# An antibody Fv against a sigma-70 region 4 protein

The surface covered by this antibody was built largely from helices, with arginines scattered among hydrophobic side chains and stretches of exposed backbone. It belonged to the RNA polymerase sigma-70 region 4 domain-containing protein of Streptomyces carminius. All the structures and effects on binding described here came from prediction, and none from a laboratory test.

The target sequence: MPAAYAAFCAPRRDVYTRYVAVRLGCRQLGEELAQAALGDLAMVWSEALQSASPAALAWNLLRSRIAARSSCSRGKGLHRVLPADQADALTLRYRVGVPLGQAADLLGISDREMAALVRTALRGLTDPACIS

The starting antibody: VH: EVKLHQSGAELVNPGASVKISCKAPGYTSLIFRMEWVKQRPGHGLEWIGEIALASGFANYNEKFKDKATFTADTSSNTAYMQLSSLTSDDSAVYYCAKTNVLYWGQGTTVTVSS VL: DIELTQSPSSMYASLGERVTITCKASQDIDDLLNWFQQKPGKSPKTLIYHADELADGVPSRFSGSGSGQDYSLIISSLEFEDMGIYYCLQFFSLPQTFGGGTKLELK

Residues were numbered sequentially along each chain, with no antibody numbering scheme. At the start, the heavy chain lay over the target's Arg93 to Gly97 segment and the nearby Leu78 and Leu90, while the light chain followed the helix bearing Arg112, Ala115, Arg119 and Arg123. Each variant was built on the best design up to that point, the baseline, and compared with it.

## Heavy-chain Glu50Ile

We began in CDR-H2, where heavy-chain Glu50 formed a salt bridge with the target's Arg93. Carrying Glu50Ile, the antibody was predicted to bind far worse than the baseline, and the mutation was dropped.

The variant could not be placed reliably on the target. Isoleucine offers neither charge nor hydrogen bonds, so it probably left Arg93 in the interface without a partner.

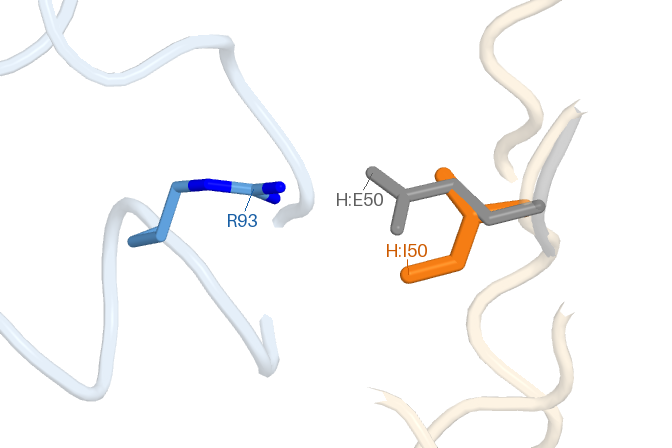
Heavy-chain Glu50Ile, laid onto the earlier pose beside target Arg93, with the old side chain in gray, the new one in orange and the target in blue. Throughout, dashed lines are the polar contacts of just the one model drawn; the text goes by what most predictions agree on, which may be fewer bonds.

## Light-chain Leu32Val/Asp52Glu

Light-chain Leu32 rested against the target's Ala115 and Arg119, and light-chain Asp52 paired with its Arg123. The computed outcome of Leu32Val/Asp52Glu was strongly negative for binding, so the baseline stood.

No trustworthy complex emerged. The shorter valine may have fallen short of the helix, or the longer glutamate may have misplaced its charge, but the two effects could not be separated.

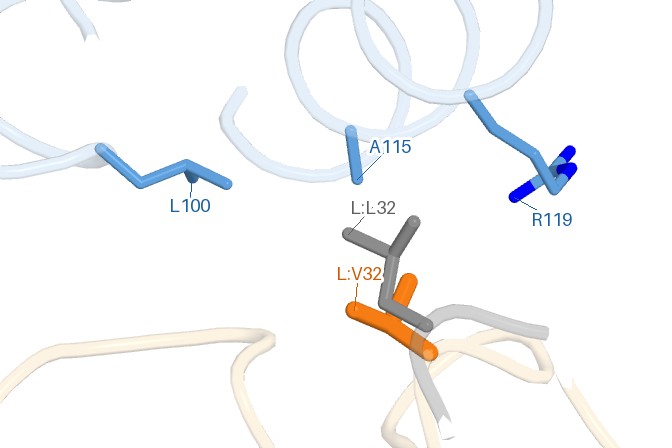
Light-chain Leu32Val with target Leu100, Ala115 and Arg119.

## Light-chain Phe91Arg

In CDR-L3, Phe91 only grazed the target's Tyr94 and Leu122. Incorporating Phe91Arg was expected to reduce affinity sharply, and it was set aside.

Again the binding geometry was uncertain. A plausible explanation was that arginine brought positive charge to an already basic surface, while removing a ring that may have supported the neighboring loops.

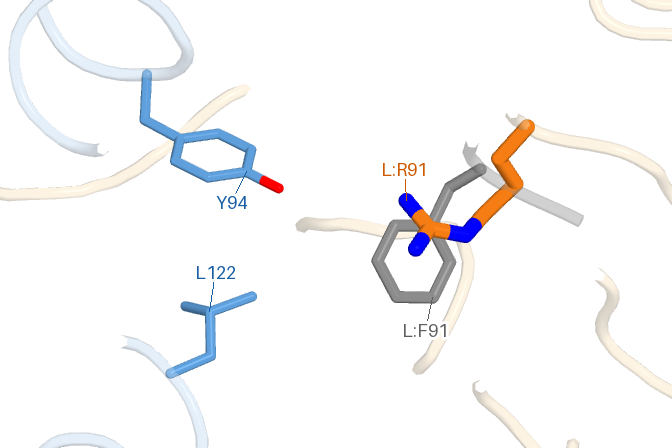
Light-chain Phe91Arg with target Tyr94 and Leu122.

## Light-chain Ile29Val

Light-chain Ile29, in CDR-L1, had no lasting contact with the target. Modelled in the complex, the Ile29Val variant appeared to be a stronger binder, and it became the baseline.

Valine made no lasting contact either, but light-chain Asp30 now lay against the target's Arg112, and light-chain Phe92 reached its Leu100. Heavy-chain Ser29, Leu30 and Phe57 lost their contacts with target Ala129, Ile131 and Gly97, respectively. Removing one methyl group perhaps let the loop settle differently, though the contacts alone did not explain the gain.

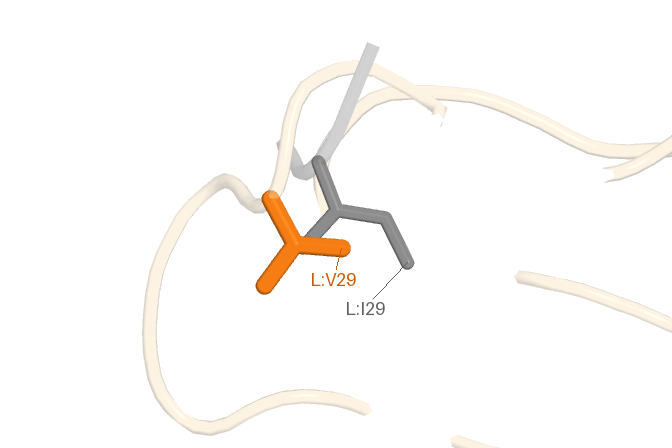
Light-chain Ile29Val, with no target residue near enough to be drawn.

## Light-chain Gln96Trp

Light-chain Gln96 sat at the edge of contact with the target's Arg93. The Gln96Trp substitution reduced predicted affinity and was not kept.

Tryptophan found no stable partner on the target. Heavy-chain Glu50 lost its salt bridge to Arg93, and light-chain Asp30 lost its contact with Arg112 and its backbone hydrogen bond to Arg119. The bulky ring probably shifted the fit, disrupting the same ion pair that Glu50Ile had removed.

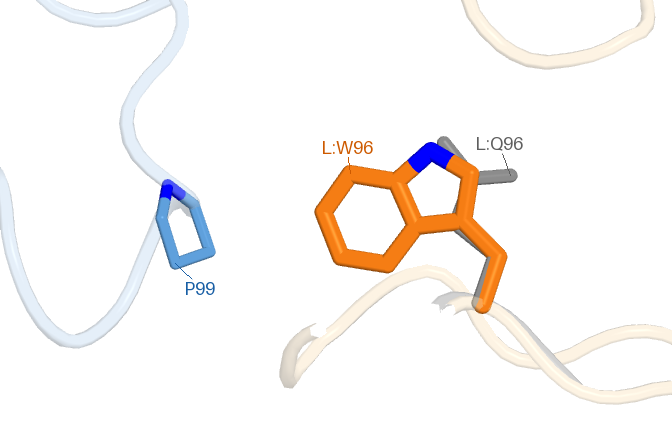
Light-chain Gln96Trp near target Pro99, with the old binder laid onto the new pose.

## Heavy-chain Ile31Gln

In CDR-H1, Ile31 nestled among the target's Leu78, Leu90 and Tyr94. With Ile31Gln, the antibody was predicted to bind much more weakly than the baseline, which remained in place.

The prediction gave no dependable arrangement of the partners. Burying an amide costs it its hydrogen bonds to water, and this hydrophobic patch presumably offered little in return.

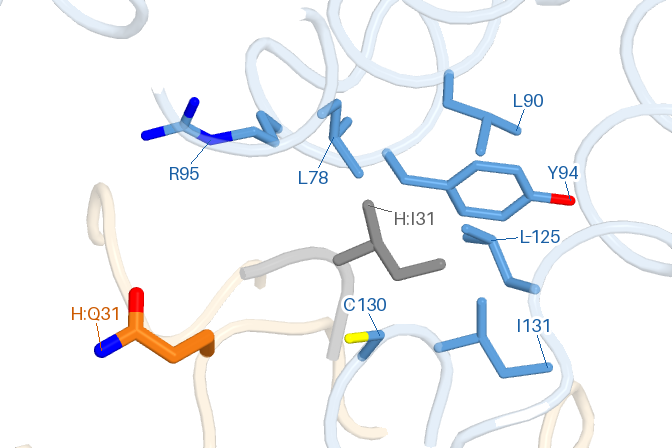
Heavy-chain Ile31Gln, laid onto the earlier pose among target residues including Leu78, Leu90 and Tyr94.

## Heavy-chain Arg33Gln

Heavy-chain Arg33 leaned on the target's Tyr94 and hydrogen-bonded to its backbone, close to the positive charge of target Arg93. For Arg33Gln, the computed outcome was strongly positive for binding, and this variant became the baseline.

Glutamine kept the Tyr94 side-chain contact and hydrogen-bonded to the backbone of Arg93. Heavy-chain Leu30 gained contact with Leu78 and a backbone hydrogen bond to Arg95, and heavy-chain Ala54 met Arg95, although heavy-chain Phe57 lost Val96. The likely benefit was relief of charge repulsion by a side chain that could still make hydrogen bonds.

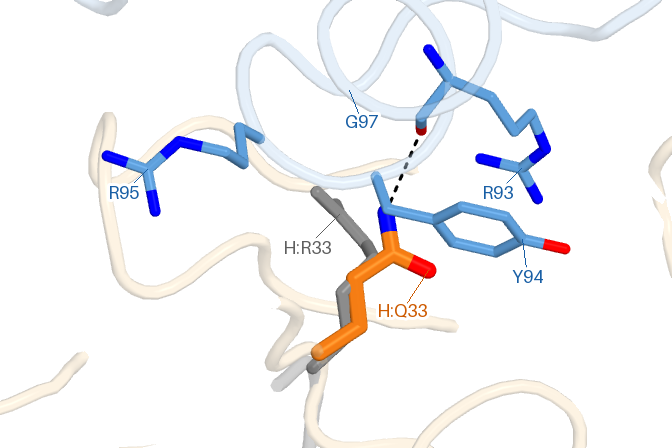
Heavy-chain Arg33Gln with target Arg93, Tyr94, Arg95 and Gly97.

## Heavy-chain Ser55Glu/Tyr103Lys

Heavy-chain Ser55 hydrogen-bonded to the backbone of the target's Arg95 and Val96, while heavy-chain Tyr103 had no regular target contact. Incorporating Ser55Glu/Tyr103Lys was expected to leave affinity about the same, and the pair was not adopted.

Glu55 traded those hydrogen bonds for a salt bridge with Arg95, and Lys103 stayed clear of the target. Nearby, heavy-chain Ile31 gained contact with Arg95 as heavy-chain Ala54 lost it. The gains and losses may simply have cancelled.

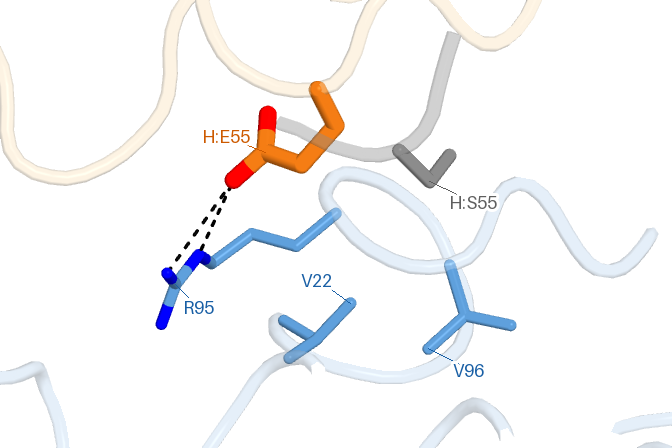
Heavy-chain Ser55Glu with target Val22, Arg95 and Val96.

## Heavy-chain Leu30Ser

Heavy-chain Leu30 touched the target's Gly77 and Leu78 and made a backbone hydrogen bond to Arg95. The modelled Leu30Ser variant seemed no different as a binder, so leucine stayed.

Serine instead met the target's C-terminal Ile131 and Ser132, hydrogen-bonding to the Ile131 backbone. Apparently this position had alternative partners for hydrophobic and polar side chains.

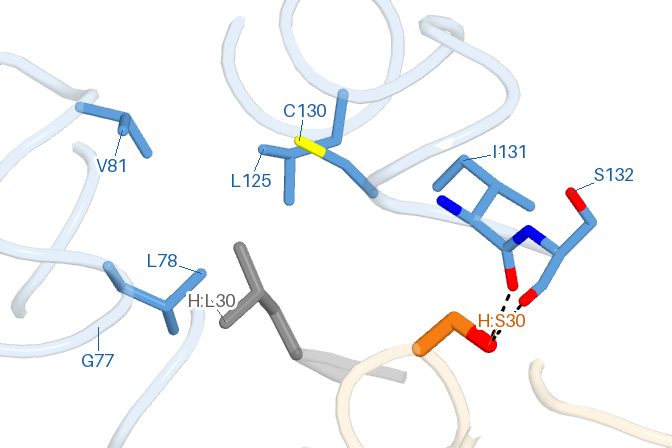
Heavy-chain Leu30Ser with target residues including Gly77, Leu78, Ile131 and Ser132.

## Light-chain Asp30Ser/Glu53Asp

Light-chain Asp30 contacted the target's Ala115, formed a salt bridge with Arg112 and made a backbone hydrogen bond to Arg119. Light-chain Glu53 lay along Arg123 and paired with its charge. The Asp30Ser/Glu53Asp substitutions enhanced predicted affinity, and both were carried forward.

Ser30 merely brushed Arg112 and Ala115, while Asp53 kept the salt bridge with less side-chain contact. These thinner contacts did not account for the improvement, and neither mutation could be credited alone.

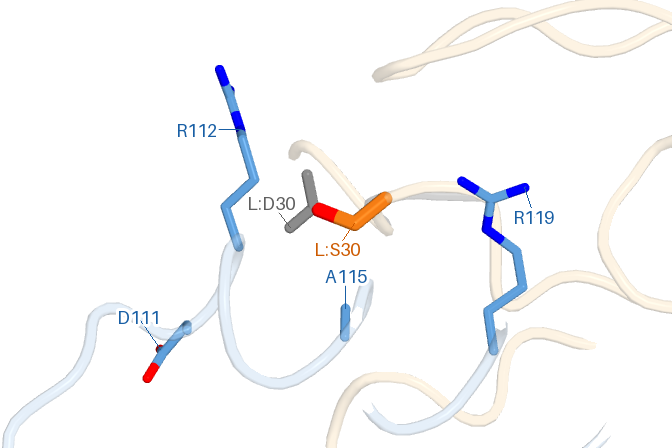
Light-chain Asp30Ser with target Asp111, Arg112, Ala115 and Arg119.

## Heavy-chain Ser29Gly/light-chain Asp52Leu

Heavy-chain Ser29 just skimmed the target's Ile131, and light-chain Asp52 still paired with Arg123. Carrying Ser29Gly/Asp52Leu, the antibody was predicted to bind much like the baseline, which was retained.

Gly29 stayed at the margin near Ile131 and Ser132, Leu52 made no persistent contact, and heavy-chain Gln33 lost its hydrogen bond to the Arg93 backbone. Light-chain Asp53 may have sufficed for Arg123. This tolerance at position 52 cast suspicion on Leu32Val in the earlier pair, without settling the matter.

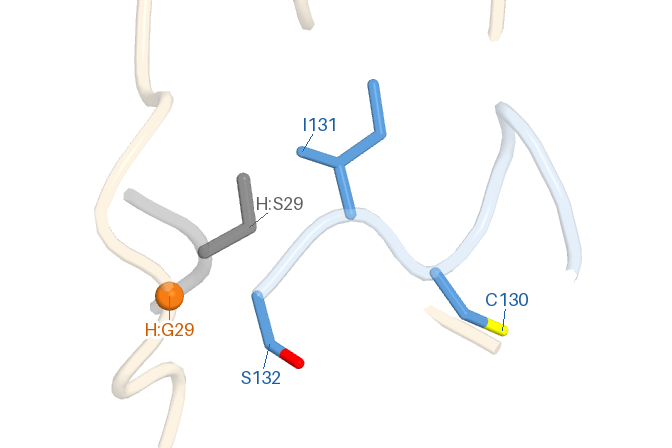
Heavy-chain Ser29Gly with target Cys130, Ile131 and Ser132.

## Light-chain Asp53Glu/Ala55Met

Light-chain Asp53 held its salt bridge to the target's Arg123, while light-chain Ala55 was out of regular contact. The computed outcome of Asp53Glu/Ala55Met was flat for binding, and neither was kept.

The restored glutamate again lay along Arg123 and paired with it, while methionine did not engage the target. Either acid seemed adequate, hinting that Ser30 had mattered more in the earlier gain, though Met55 clouded the comparison.

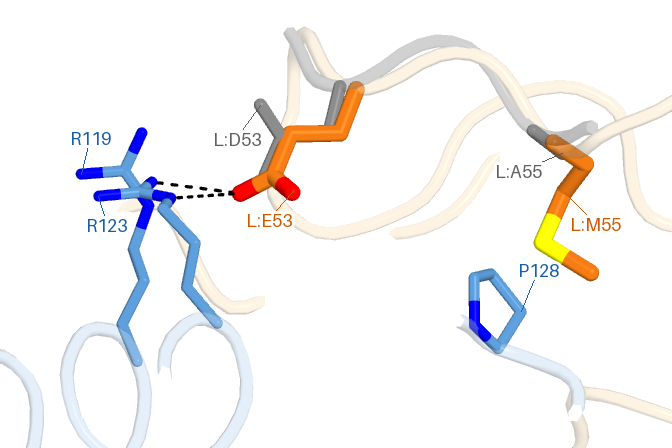
Light-chain Asp53Glu/Ala55Met with target Arg119, Arg123 and Pro128.

## Heavy-chain Thr28Gln

Heavy-chain Thr28 made only glancing contact with the target's Ile131 and Ser132. Incorporating Thr28Gln was not expected to alter affinity appreciably, and threonine remained.

Glutamine had no consistent target contact, suggesting that this edge of the interface contributed little.

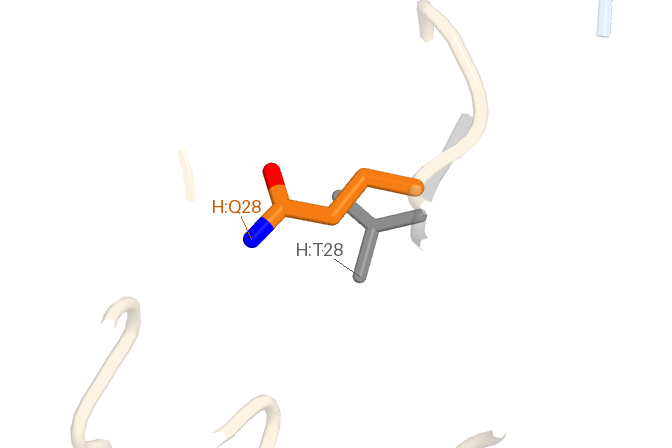
Heavy-chain Thr28Gln, with no target residue within drawing range.

## Light-chain Asp28Glu

Light-chain Asp28 formed a salt bridge with the target's Arg112. In the modelled complex, the Asp28Glu variant looked about as strong a binder as the baseline and did not replace it.

The longer acid lost hold of Arg112. However, light-chain Asp31 gained a salt bridge to Arg119 and heavy-chain Ile31 reached target Ile131, which may have compensated.

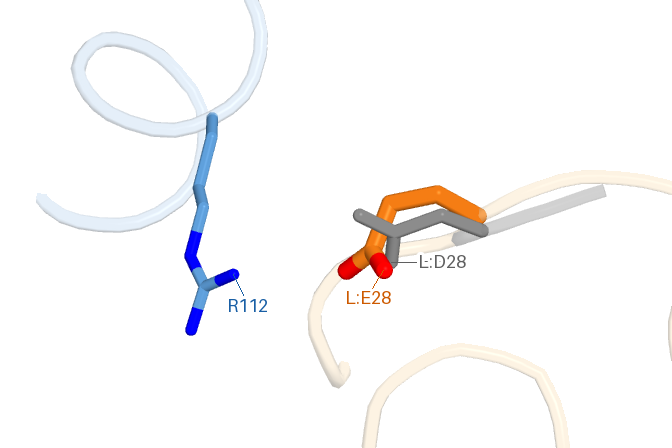
Light-chain Asp28Glu with target Arg112.

## Heavy-chain Phe57Tyr

Heavy-chain Phe57 lay against the target's Arg18 and Gly97. The Phe57Tyr substitution was essentially neutral for predicted affinity and was left out.

Tyrosine kept the Gly97 contact but lost Arg18, while light-chain Asp31 again paired with Arg119. The added hydroxyl seemed to bring no net advantage.

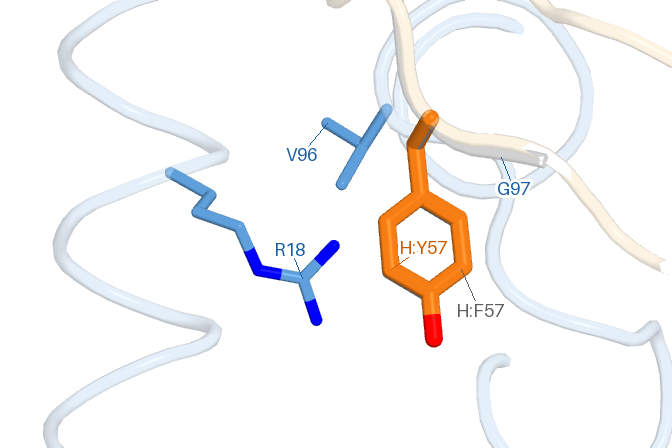
Heavy-chain Phe57Tyr with target Arg18, Val96 and Gly97.

## The resulting antibody

The best design combined heavy-chain Arg33Gln with light-chain Ile29Val/Asp30Ser/Glu53Asp. It was predicted to bind far better than the starting antibody, with a confidently modelled interface.

Its sequence: VH: EVKLHQSGAELVNPGASVKISCKAPGYTSLIFQMEWVKQRPGHGLEWIGEIALASGFANYNEKFKDKATFTADTSSNTAYMQLSSLTSDDSAVYYCAKTNVLYWGQGTTVTVSS VL: DIELTQSPSSMYASLGERVTITCKASQDVSDLLNWFQQKPGKSPKTLIYHADDLADGVPSRFSGSGSGQDYSLIISSLEFEDMGIYYCLQFFSLPQTFGGGTKLELK

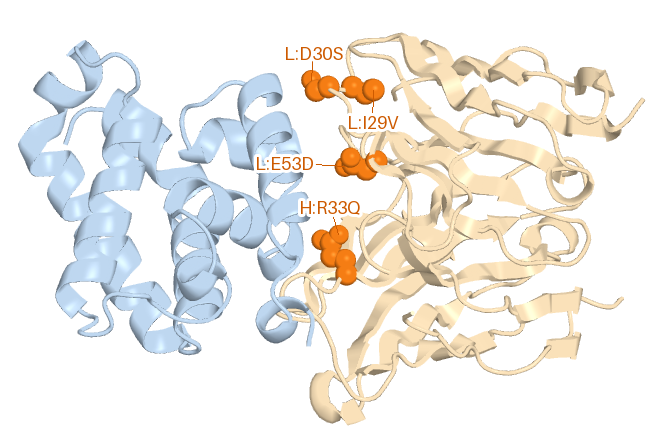
The whole final complex, with the target in pale blue, the antibody in pale orange and the side chains that differ from the start as orange spheres.

## What this target wanted from a binder

The predictions favored a heavy chain closely matched to the target's Arg93 and Tyr94. That meant an acid at position 50 to pair with Arg93, a neutral hydrogen-bonding glutamine at 33, and a hydrophobic isoleucine at 31 against Leu78, Leu90, Tyr94 and Leu125. Heavy-chain Thr99 and Asn100 also met Tyr94, but were never varied.

On the light chain, the favored design had valine at 29, serine at 30, leucine at 32 against Ala115 and Arg119, and an acid of either length at 53 facing Arg123. The salt bridges from light-chain positions 28, 30 and 52 appeared dispensable in the variants tried, as did the original side chains at heavy-chain positions 28 to 30.

The things to avoid, by these predictions, were arginine at heavy-chain 33 or light-chain 91, a polar amide in the hydrophobic patch, and changes that cost Arg93 its acidic partner, whether directly or through bulk at light-chain 96.